The surface this binder covers on DinB, a damage-inducible protein from Bacillaceae, is mostly helical. It takes in the target's first helix, a long helix later in the chain and part of the tail beyond, mixing nonpolar side chains with threonines, histidines and charged groups.

The target sequence: MSMLRDQYELVKQTRERLFEFCEGLDSSHYIQELEAFGWGSIRNLHVHVAMCYQAWLKRFGLKQEHVNIEDGQIKNVEEMRYLFEKVDQLVLQFLTKYEDVPNSLLKGKVSWQEEEEELSVLWLLTHTMTHEFHHKGQIVSIARHLGYTPPDTDLIIPADTEPLTAQ

The starting design, a 69-residue minibinder: MRPLTPDEEEFLQILADNRGDHARAYMLAAERFKINDAISALLLLEAWGSYYGGDEESARRYIIRLFER

This is the structural model for those sequences.
């Protein structure tokens, strides 16, 4: 199994810990927009993460149409989990096609300019995963501001003696 | 938490110097410290996310865990 595929499996486990934390929030806090931060709500940041995967891996990478999700279409963590099941299927499809050629350049249009970009498979996967963790940091900061204890001990590295397990 | 070693401070400096380009920050740190396994790559991502989210204490703890592997 490639290092990129193993990395994404760990990202998924980390995301599950964040979902579990978010399920413990007051439901109004999950969707509460905080003007002081300028990042919207926790829900808005989660939607933004999912849309980044779709824009870069589906539209740019796989040349497939995707449906934009407006933030208000996702109301709670249960609905967010369903959205991320689709992201998982997308990432696995992309990995199945490209994980063995990380330095291959993919050419495509981006929304902010007329000229096409050439971006490597490695860049696309790195950008989407670092983007997710960037916004995870923002989500945790919002939750801390709202008075919750962020999950700084929820790293999903198995105990010293347990390997990663497939479900 | 113990003080960071010079290498750990350099790792933190890479994140600080590349705050506006997180894919670049990730790739520079991974190349510099030869991060080439999935668990170490996850610790790098966790350190990055904590640092950018304003939780430098957590970021430093993830850095220590990464380097003590």
């Amino acid at each position: 199994m490639s290092m990129l595929r193993d990395q994404y499996e760990l990202v998924k486990q980390t995301r599950e810990r964040l979902f579990e934390f978010c399920e413990g929030l007051d439901s109004s806090h999950y969707i509460q927009e905080l003007e002081a931060f300028g990042w919207g709500s926790i829900r808005n940041l989660h939607v933004h993460v999912a849309m980044c995967y779709q824009a870069w891996l589906k539209r740019f990478g796989l040349k497939q149409e995707h449906v934009n999700i407006e933030d208000g279409q996702i109301k709670n963590v249960e609905e967010m989990r369903y959205l991320f099941e689709k992201v998982d299927q997308l990432v696995l499809q992309f990995l199945t096609k490209y994980e063995d050629v990380p330095n291959s350049l993919l050419k495509g249009k981006v929304s902010w300019q007329e000229e096409e970009e050439e971006l490597s498979v490695l860049w696309l996967l790195t950008h989407t995963m670092t983007h997710e963790f960037h916004h995870k940091g923002q989500i945790v900061s919002i939750a801390r501001h709202l008075g919750y204890t962020p999950p700084d001990t929820d790293l999903i590295i198995p105990a010293d003696t347990e390997p990663l397990t497939a479900q | 938490m113990r003080p960071l070693t010079p290498d750990e401070e350099e790792f933190l400096q890479i994140l600080a110097d590349n705050r506006g380009d997180h894919a670049r920050a990730y790739m520079l740190a991974a190349e510099r410290f030869k991060i080439n396994d999935a668990i170490s790559a996850l610790l790098l991502l966790e350190a990055w996310g904590s640092y950018y989210g304003g939780d430098e204490e957590s970021a430093r703890r993830y850095i220590i865990r990464l380097f003590e592997r």

All structures here are models, and every statement about binding is a computed prediction, not a measurement. Mutations are always in the binder, and each variant is built on and compared with the baseline, the best design so far.

Q: Imagine a binder that differs from the starting design only by Leu45Asn. How does its affinity compare?

A: It is predicted to be far lower. Leu45, in the binder's third helix, nestles against the target's Gln7, Met129, Thr130 and Phe133. With asparagine, the model finds no reliable way to dock. A shorter, polar side chain probably cannot replace the leucine's nonpolar contact.

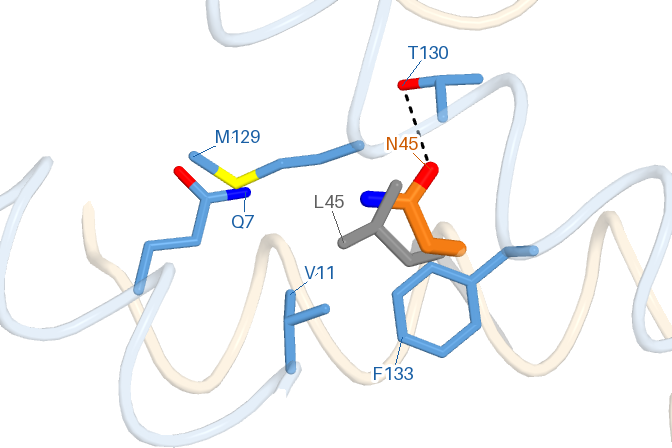
Leu45Asn near target Gln7, Met129, Thr130 and Phe133, with the old side chain gray, the new one orange and target residues blue. Dashes in these pictures mark polar contacts in a single prediction; the text follows the consensus of the predictions, so the two can differ.

Q: Would a variant with His22Asp, Ala38Pro and Glu46Asn outcompete the baseline?

A: Yes, it is predicted to. In the second helix, His22 touches the target's His127, Thr130 and His131, whereas Asp22 hydrogen-bonds to target His134. In the third, Pro38 extends alanine's contact with target Asp6 to Met3 and Gln7. Asn46 trades a salt bridge with target Lys136 for hydrogen bonds to that lysine and Thr153. No single mutation can take the credit, and all three enter the baseline.

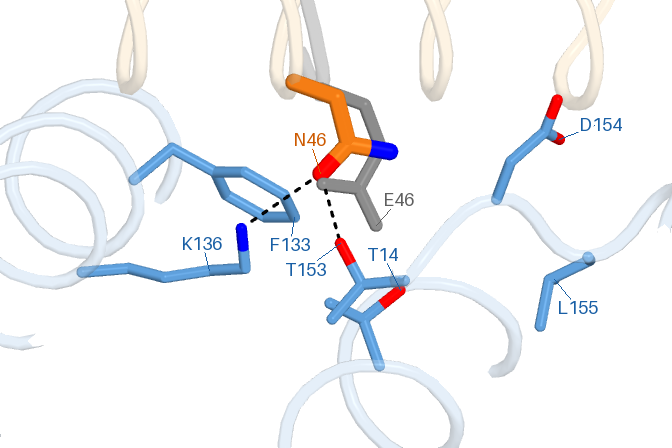
Glu46Asn near target Phe133, Lys136 and Thr153.

Q: Would Gly49Ile bind less well than the baseline?

A: Yes, much less well, by prediction. Gly49, in the third helix, just grazes the target's Phe133, His134 and Gly137, and the variant has no dependable placement. There is probably too little room here for a bulky, branched side chain.

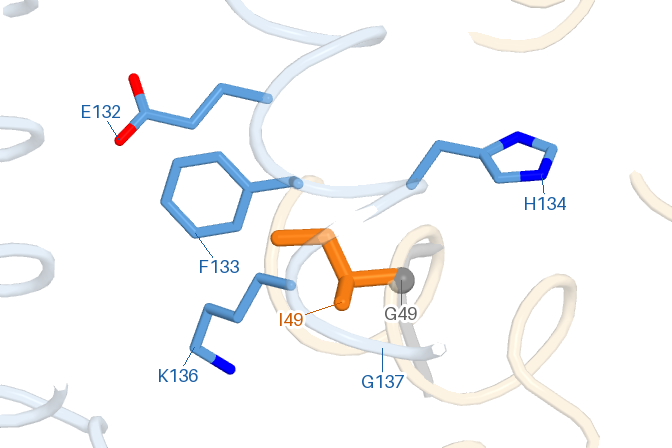
Gly49Ile, overlaid on the baseline pose, near target Phe133, His134 and Gly137.

Q: Gain, loss or no change from Arg65Leu?

A: A predicted loss. Arg65, in the fourth helix, forms salt bridges with the target's Asp152 and Asp154, while leucine makes no lasting contact. Hydrogen bonds from the binder's Asn46 and Tyr62 to that stretch also disappear, suggesting that the positive charge helps hold the acidic tail.

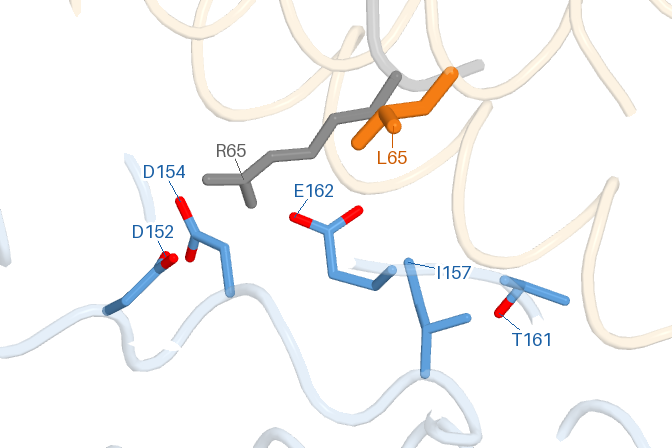
Arg65Leu near target Asp152 and Asp154.

Q: Do you think Tyr26Phe, Leu45Arg and Arg65Met together push affinity up or down?

A: Far down, the model says, and the binding position becomes uncertain. Tyr26, which lies against the target's Thr126 and Thr130, loses its hydroxyl, and Arg65 loses the charge behind its salt bridges. A charge also replaces the leucine beside target Phe133. Any of these could contribute.

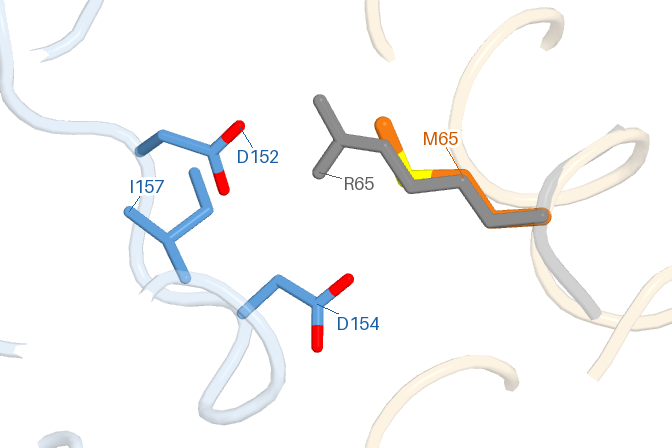
Arg65Met, overlaid on the baseline pose, near target Asp152 and Asp154.

Q: Suppose the only changes are Pro38Tyr and Leu42Gln. How does affinity compare?

A: It is expected to be much lower, with no convincing complex. Pro38 rests on the target's first helix, and Leu42 sits among the target's nonpolar Leu10, Val11, Phe133 and Leu155. Glutamine likely suits that oily patch poorly, though the large tyrosine may also interfere.

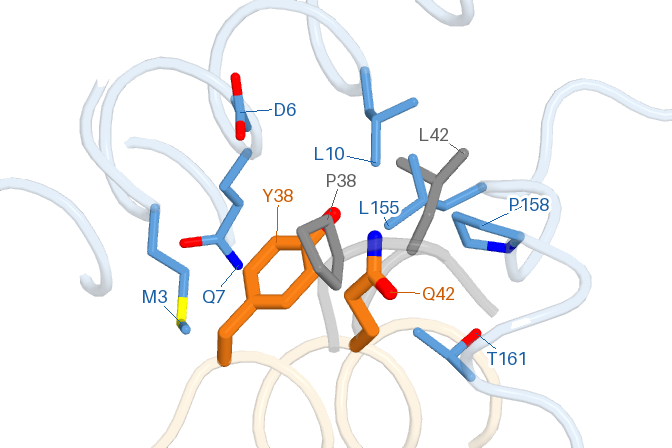
Leu42Gln and Pro38Tyr near target Met3, Asp6, Gln7, Leu10 and Leu155.

Q: Could Tyr52Arg outcompete the baseline?

A: No, it is predicted to lose badly. Tyr52, late in the third helix, leans on the target's His134, and with arginine the docking is unresolved. A flat aromatic ring may partner the histidine better than a flexible, charged chain.

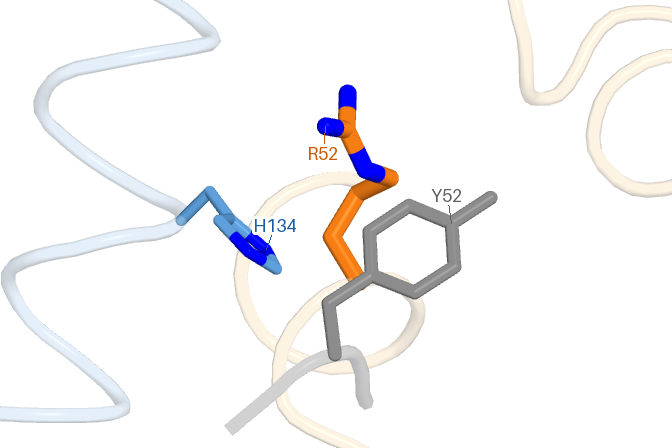
Tyr52Arg beside target His134.

Q: Would Ala23Thr with Met27Ala bind less well?

A: Yes, the predicted drop is large, and no trustworthy pose emerges. In the second helix, Ala23 meets the target's Trp123 and His127, while Met27 covers its Leu122, Trp123 and Thr126. Adding a hydroxyl at one position and removing nonpolar bulk at the other could each weaken this patch.

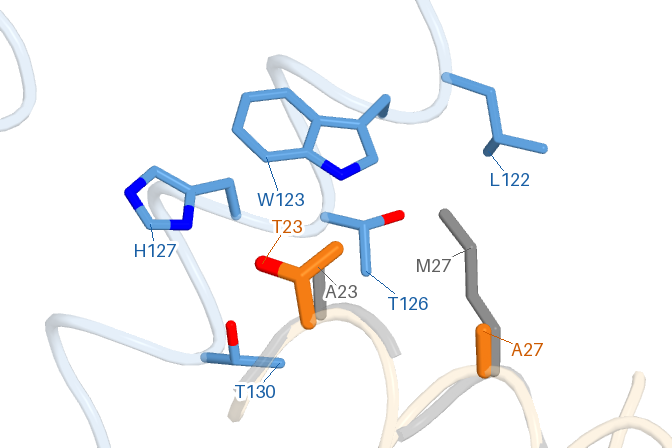
Ala23Thr and Met27Ala, overlaid on the baseline pose, near target Leu122, Trp123, Thr126 and His127.

Q: Gain, loss or no change from Tyr26Arg?

A: A large computed loss. The tyrosine ring lies across the target's Thr126 and Thr130, whereas the arginine variant cannot be placed with confidence. It probably lacks the broad, uncharged face that covers those threonines.

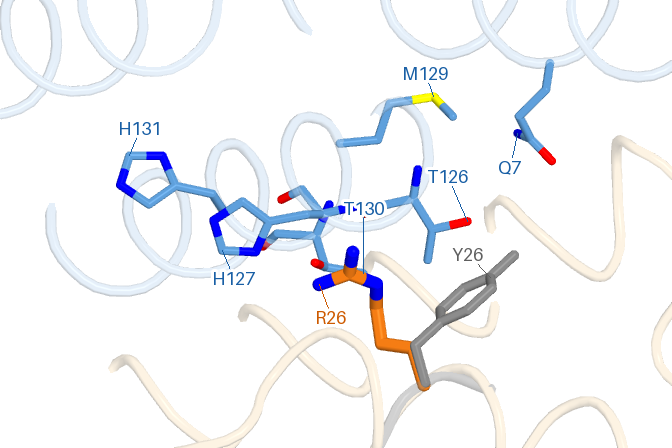
Tyr26Arg, overlaid on the baseline pose, near target Gln7, Thr126 and Thr130.

Q: Which way would you expect Leu42Met with Leu45Glu to move affinity?

A: Steeply down, by prediction, leaving no clear binding mode. Both leucines touch the target's Phe133. Methionine stays nonpolar, so burying glutamate's charge is the likelier problem, but this pair cannot separate the two effects.

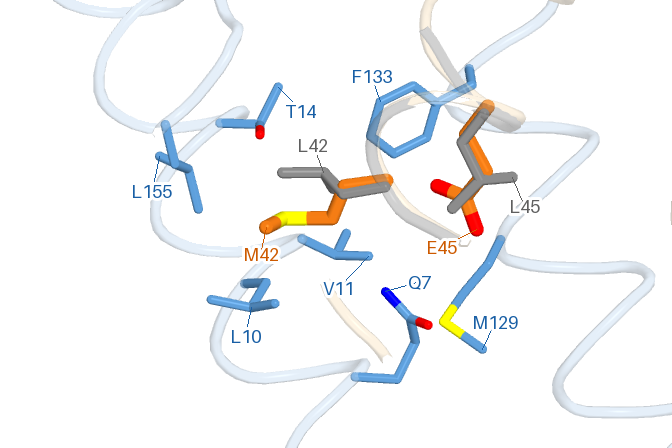
Leu42Met and Leu45Glu, overlaid on the baseline pose, near target Leu10, Val11, Met129 and Phe133.

Q: Picture the baseline with Met27Lys, Asp37Gly and Leu45Arg. How does affinity compare?

A: It is modelled as far lower. The binder adopts a different pose, in which neither Lys27 nor Arg45 holds a stable contact. Loop residue 37, formerly brushing target Met3, now makes a backbone hydrogen bond to target Val110. Putting charges at two nonpolar contact positions plausibly disfavors the original site.

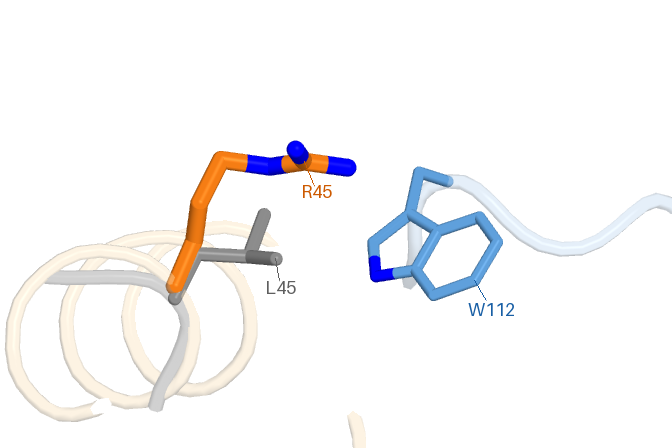
Leu45Arg near target Trp112, with the old binder overlaid on the new pose.

Q: Would Gly53Trp with Asp55Gly outcompete the baseline?

A: No, it is expected to fall far behind, without a credible pose. Gly53 ends the third helix with a backbone hydrogen bond to target Ser141, and Asp55, in the following loop, forms a salt bridge with target Arg144. Tryptophan may crowd this close approach, while glycine cannot keep the charge pair.

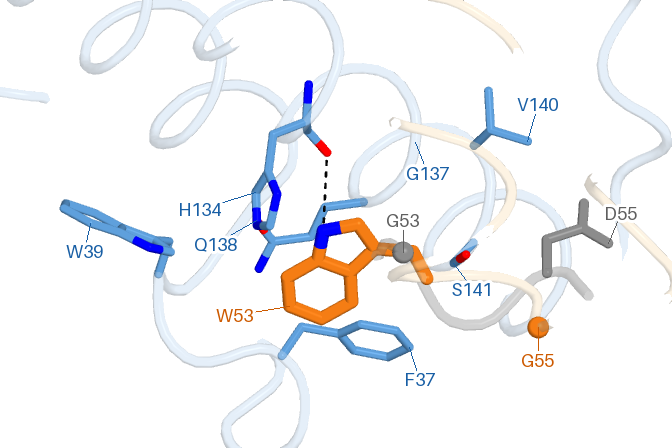
Gly53Trp and Asp55Gly near target Trp39, Gly137, Gln138 and Ser141.

Q: Would Ala41Lys bind less well?

A: Yes, far less well in the model, which no longer settles on a pose. Ala41, in the third helix, only skims the target's Gln7. So light a contact explains little, but a long, charged side chain may not fit there.

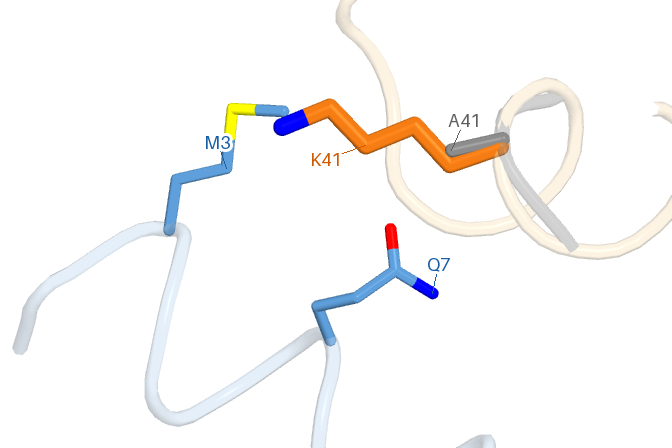
Ala41Lys, overlaid on the baseline pose, near target Met3 and Gln7.

Q: Gain, loss or no change from Leu42Lys, Leu45Val and Gly54Glu?

A: A heavy predicted loss, with the docking left in doubt. Lysine brings charge to the patch around target Leu10 and Phe133, and valine has less reach than leucine. Glutamate adds bulk where loop residue Gly54 grazes target Ser141. Their separate costs are unknown.

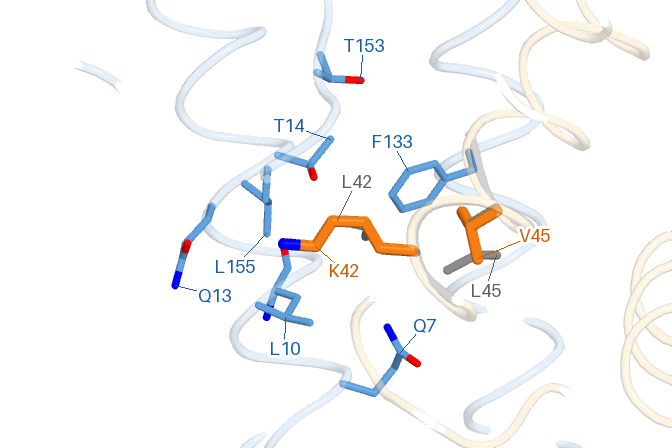
Leu42Lys and Leu45Val, overlaid on the baseline pose, near target Gln7, Leu10, Phe133 and Leu155.

Q: What is your opinion of Ala23Val: does affinity go up or down?

A: Up, by a large predicted margin. Valine keeps alanine's contacts with the target's Trp123 and His127 and also reaches Thr126, apparently filling spare room. The binder's Asp22 shifts its hydrogen bonding from target His134 to His127 and Thr130. Since threonine is similar in size, the earlier Ala23Thr pair probably suffered from polarity or from losing Met27. Val23 joins the baseline.

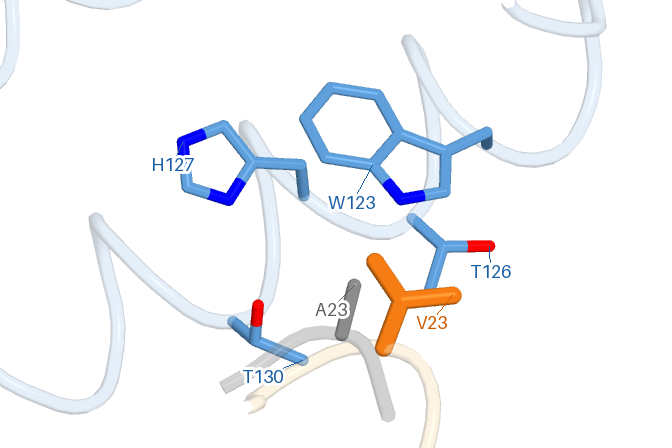
Ala23Val near target Trp123, Thr126, His127 and Thr130.

Q: Imagine now making Trp48Leu and Gly53Ala. How does affinity compare?

A: It is predicted to be higher. Trp48, in the third helix, contacts target Thr130 and hydrogen-bonds to its backbone, whereas leucine hardly reaches it. Ala53 exchanges glycine's bond to target Ser141 for contact with Gly137 and Gln138, and the binder's Asp22 returns to target His134. Alanine's snug fit and preference for helices may help, but neither mutation is tested alone. Both are carried forward.

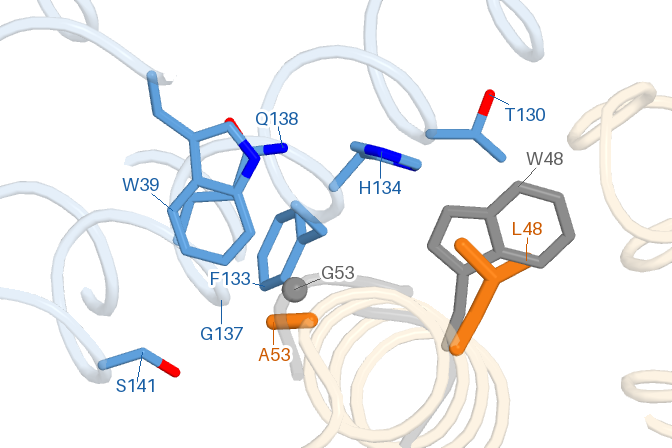
Gly53Ala and Trp48Leu near target Thr130, Gly137, Gln138 and Ser141.

Q: Would Asn36Arg, Leu45Thr and Tyr62Phe together outcompete the baseline?

A: No, they are predicted to lose by a wide margin, and the binder shifts. Thr45 gains a hydrogen bond to target Gln7 but gives up leucine's contacts with Met129 and Phe133. Phe62 leaves target Asp152, and loop residue 36 still only brushes target Met3. The new polar bond evidently does not make up for what is lost.

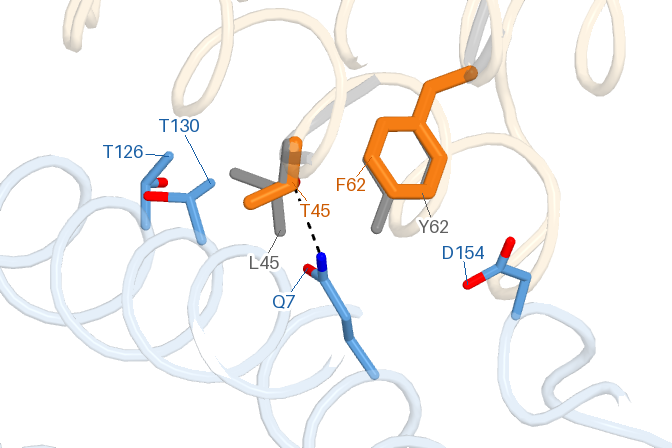
Leu45Thr and Tyr62Phe near target Gln7, Thr130 and Asp154, with the old binder overlaid on the new pose.

Q: Would Leu42Tyr with Leu45Gly bind less well?

A: Yes, the computed affinity is far lower. The binder slides, taking residue 42 from the target's Leu10, Val11 and Phe133 to its Lys136 and Gly137. Gly45 makes a backbone hydrogen bond to target His134 but has no side chain to cover Met129 and Phe133. The two leucines together seem to keep the helix in place.

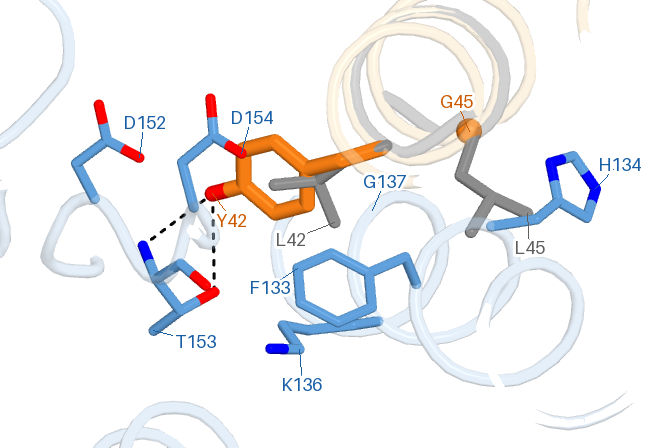
Leu42Tyr and Leu45Gly near target Phe133, His134, Lys136 and Gly137, with the old binder overlaid on the new pose.

The best design overall carries His22Asp, Ala23Val, Ala38Pro, Glu46Asn, Trp48Leu and Gly53Ala. It is predicted to bind far better than the start, with a confidently modelled interface.

Its sequence: MRPLTPDEEEFLQILADNRGDDVRAYMLAAERFKINDPISALLLLNALGSYYAGDEESARRYIIRLFER

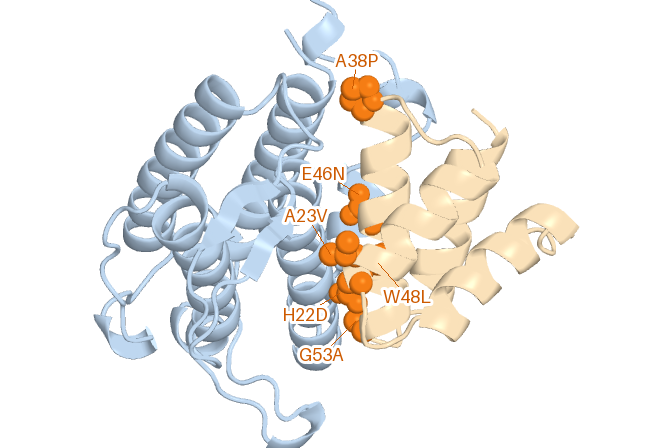
The final complex, with the target pale blue, the binder pale orange and side chains that differ from the start as orange spheres.

So what does this target want? The predictions favor a nonpolar core, with binder leucines at 42 and 45 against the target's Leu10, Val11, Met129 and Phe133, although position 42 is never changed alone. They favor Val23 and Met27 over the target's Leu122 to His127 stretch, Tyr26 on its threonines, and Tyr52 on its His134.

Around that core, the favored design pairs binder Asp22 with target His134, Asn46 with Lys136, and Asp55 with Arg144. Arginine is preferred to leucine at 65, though its salt bridges are not among the final model's contacts.

The predictions favor keeping binder positions 41, 49 and probably 53 small. They argue against charged or polar replacements for the central leucines, arginine in place of Tyr26 or Tyr52, and bulky side chains where the two proteins already lie close.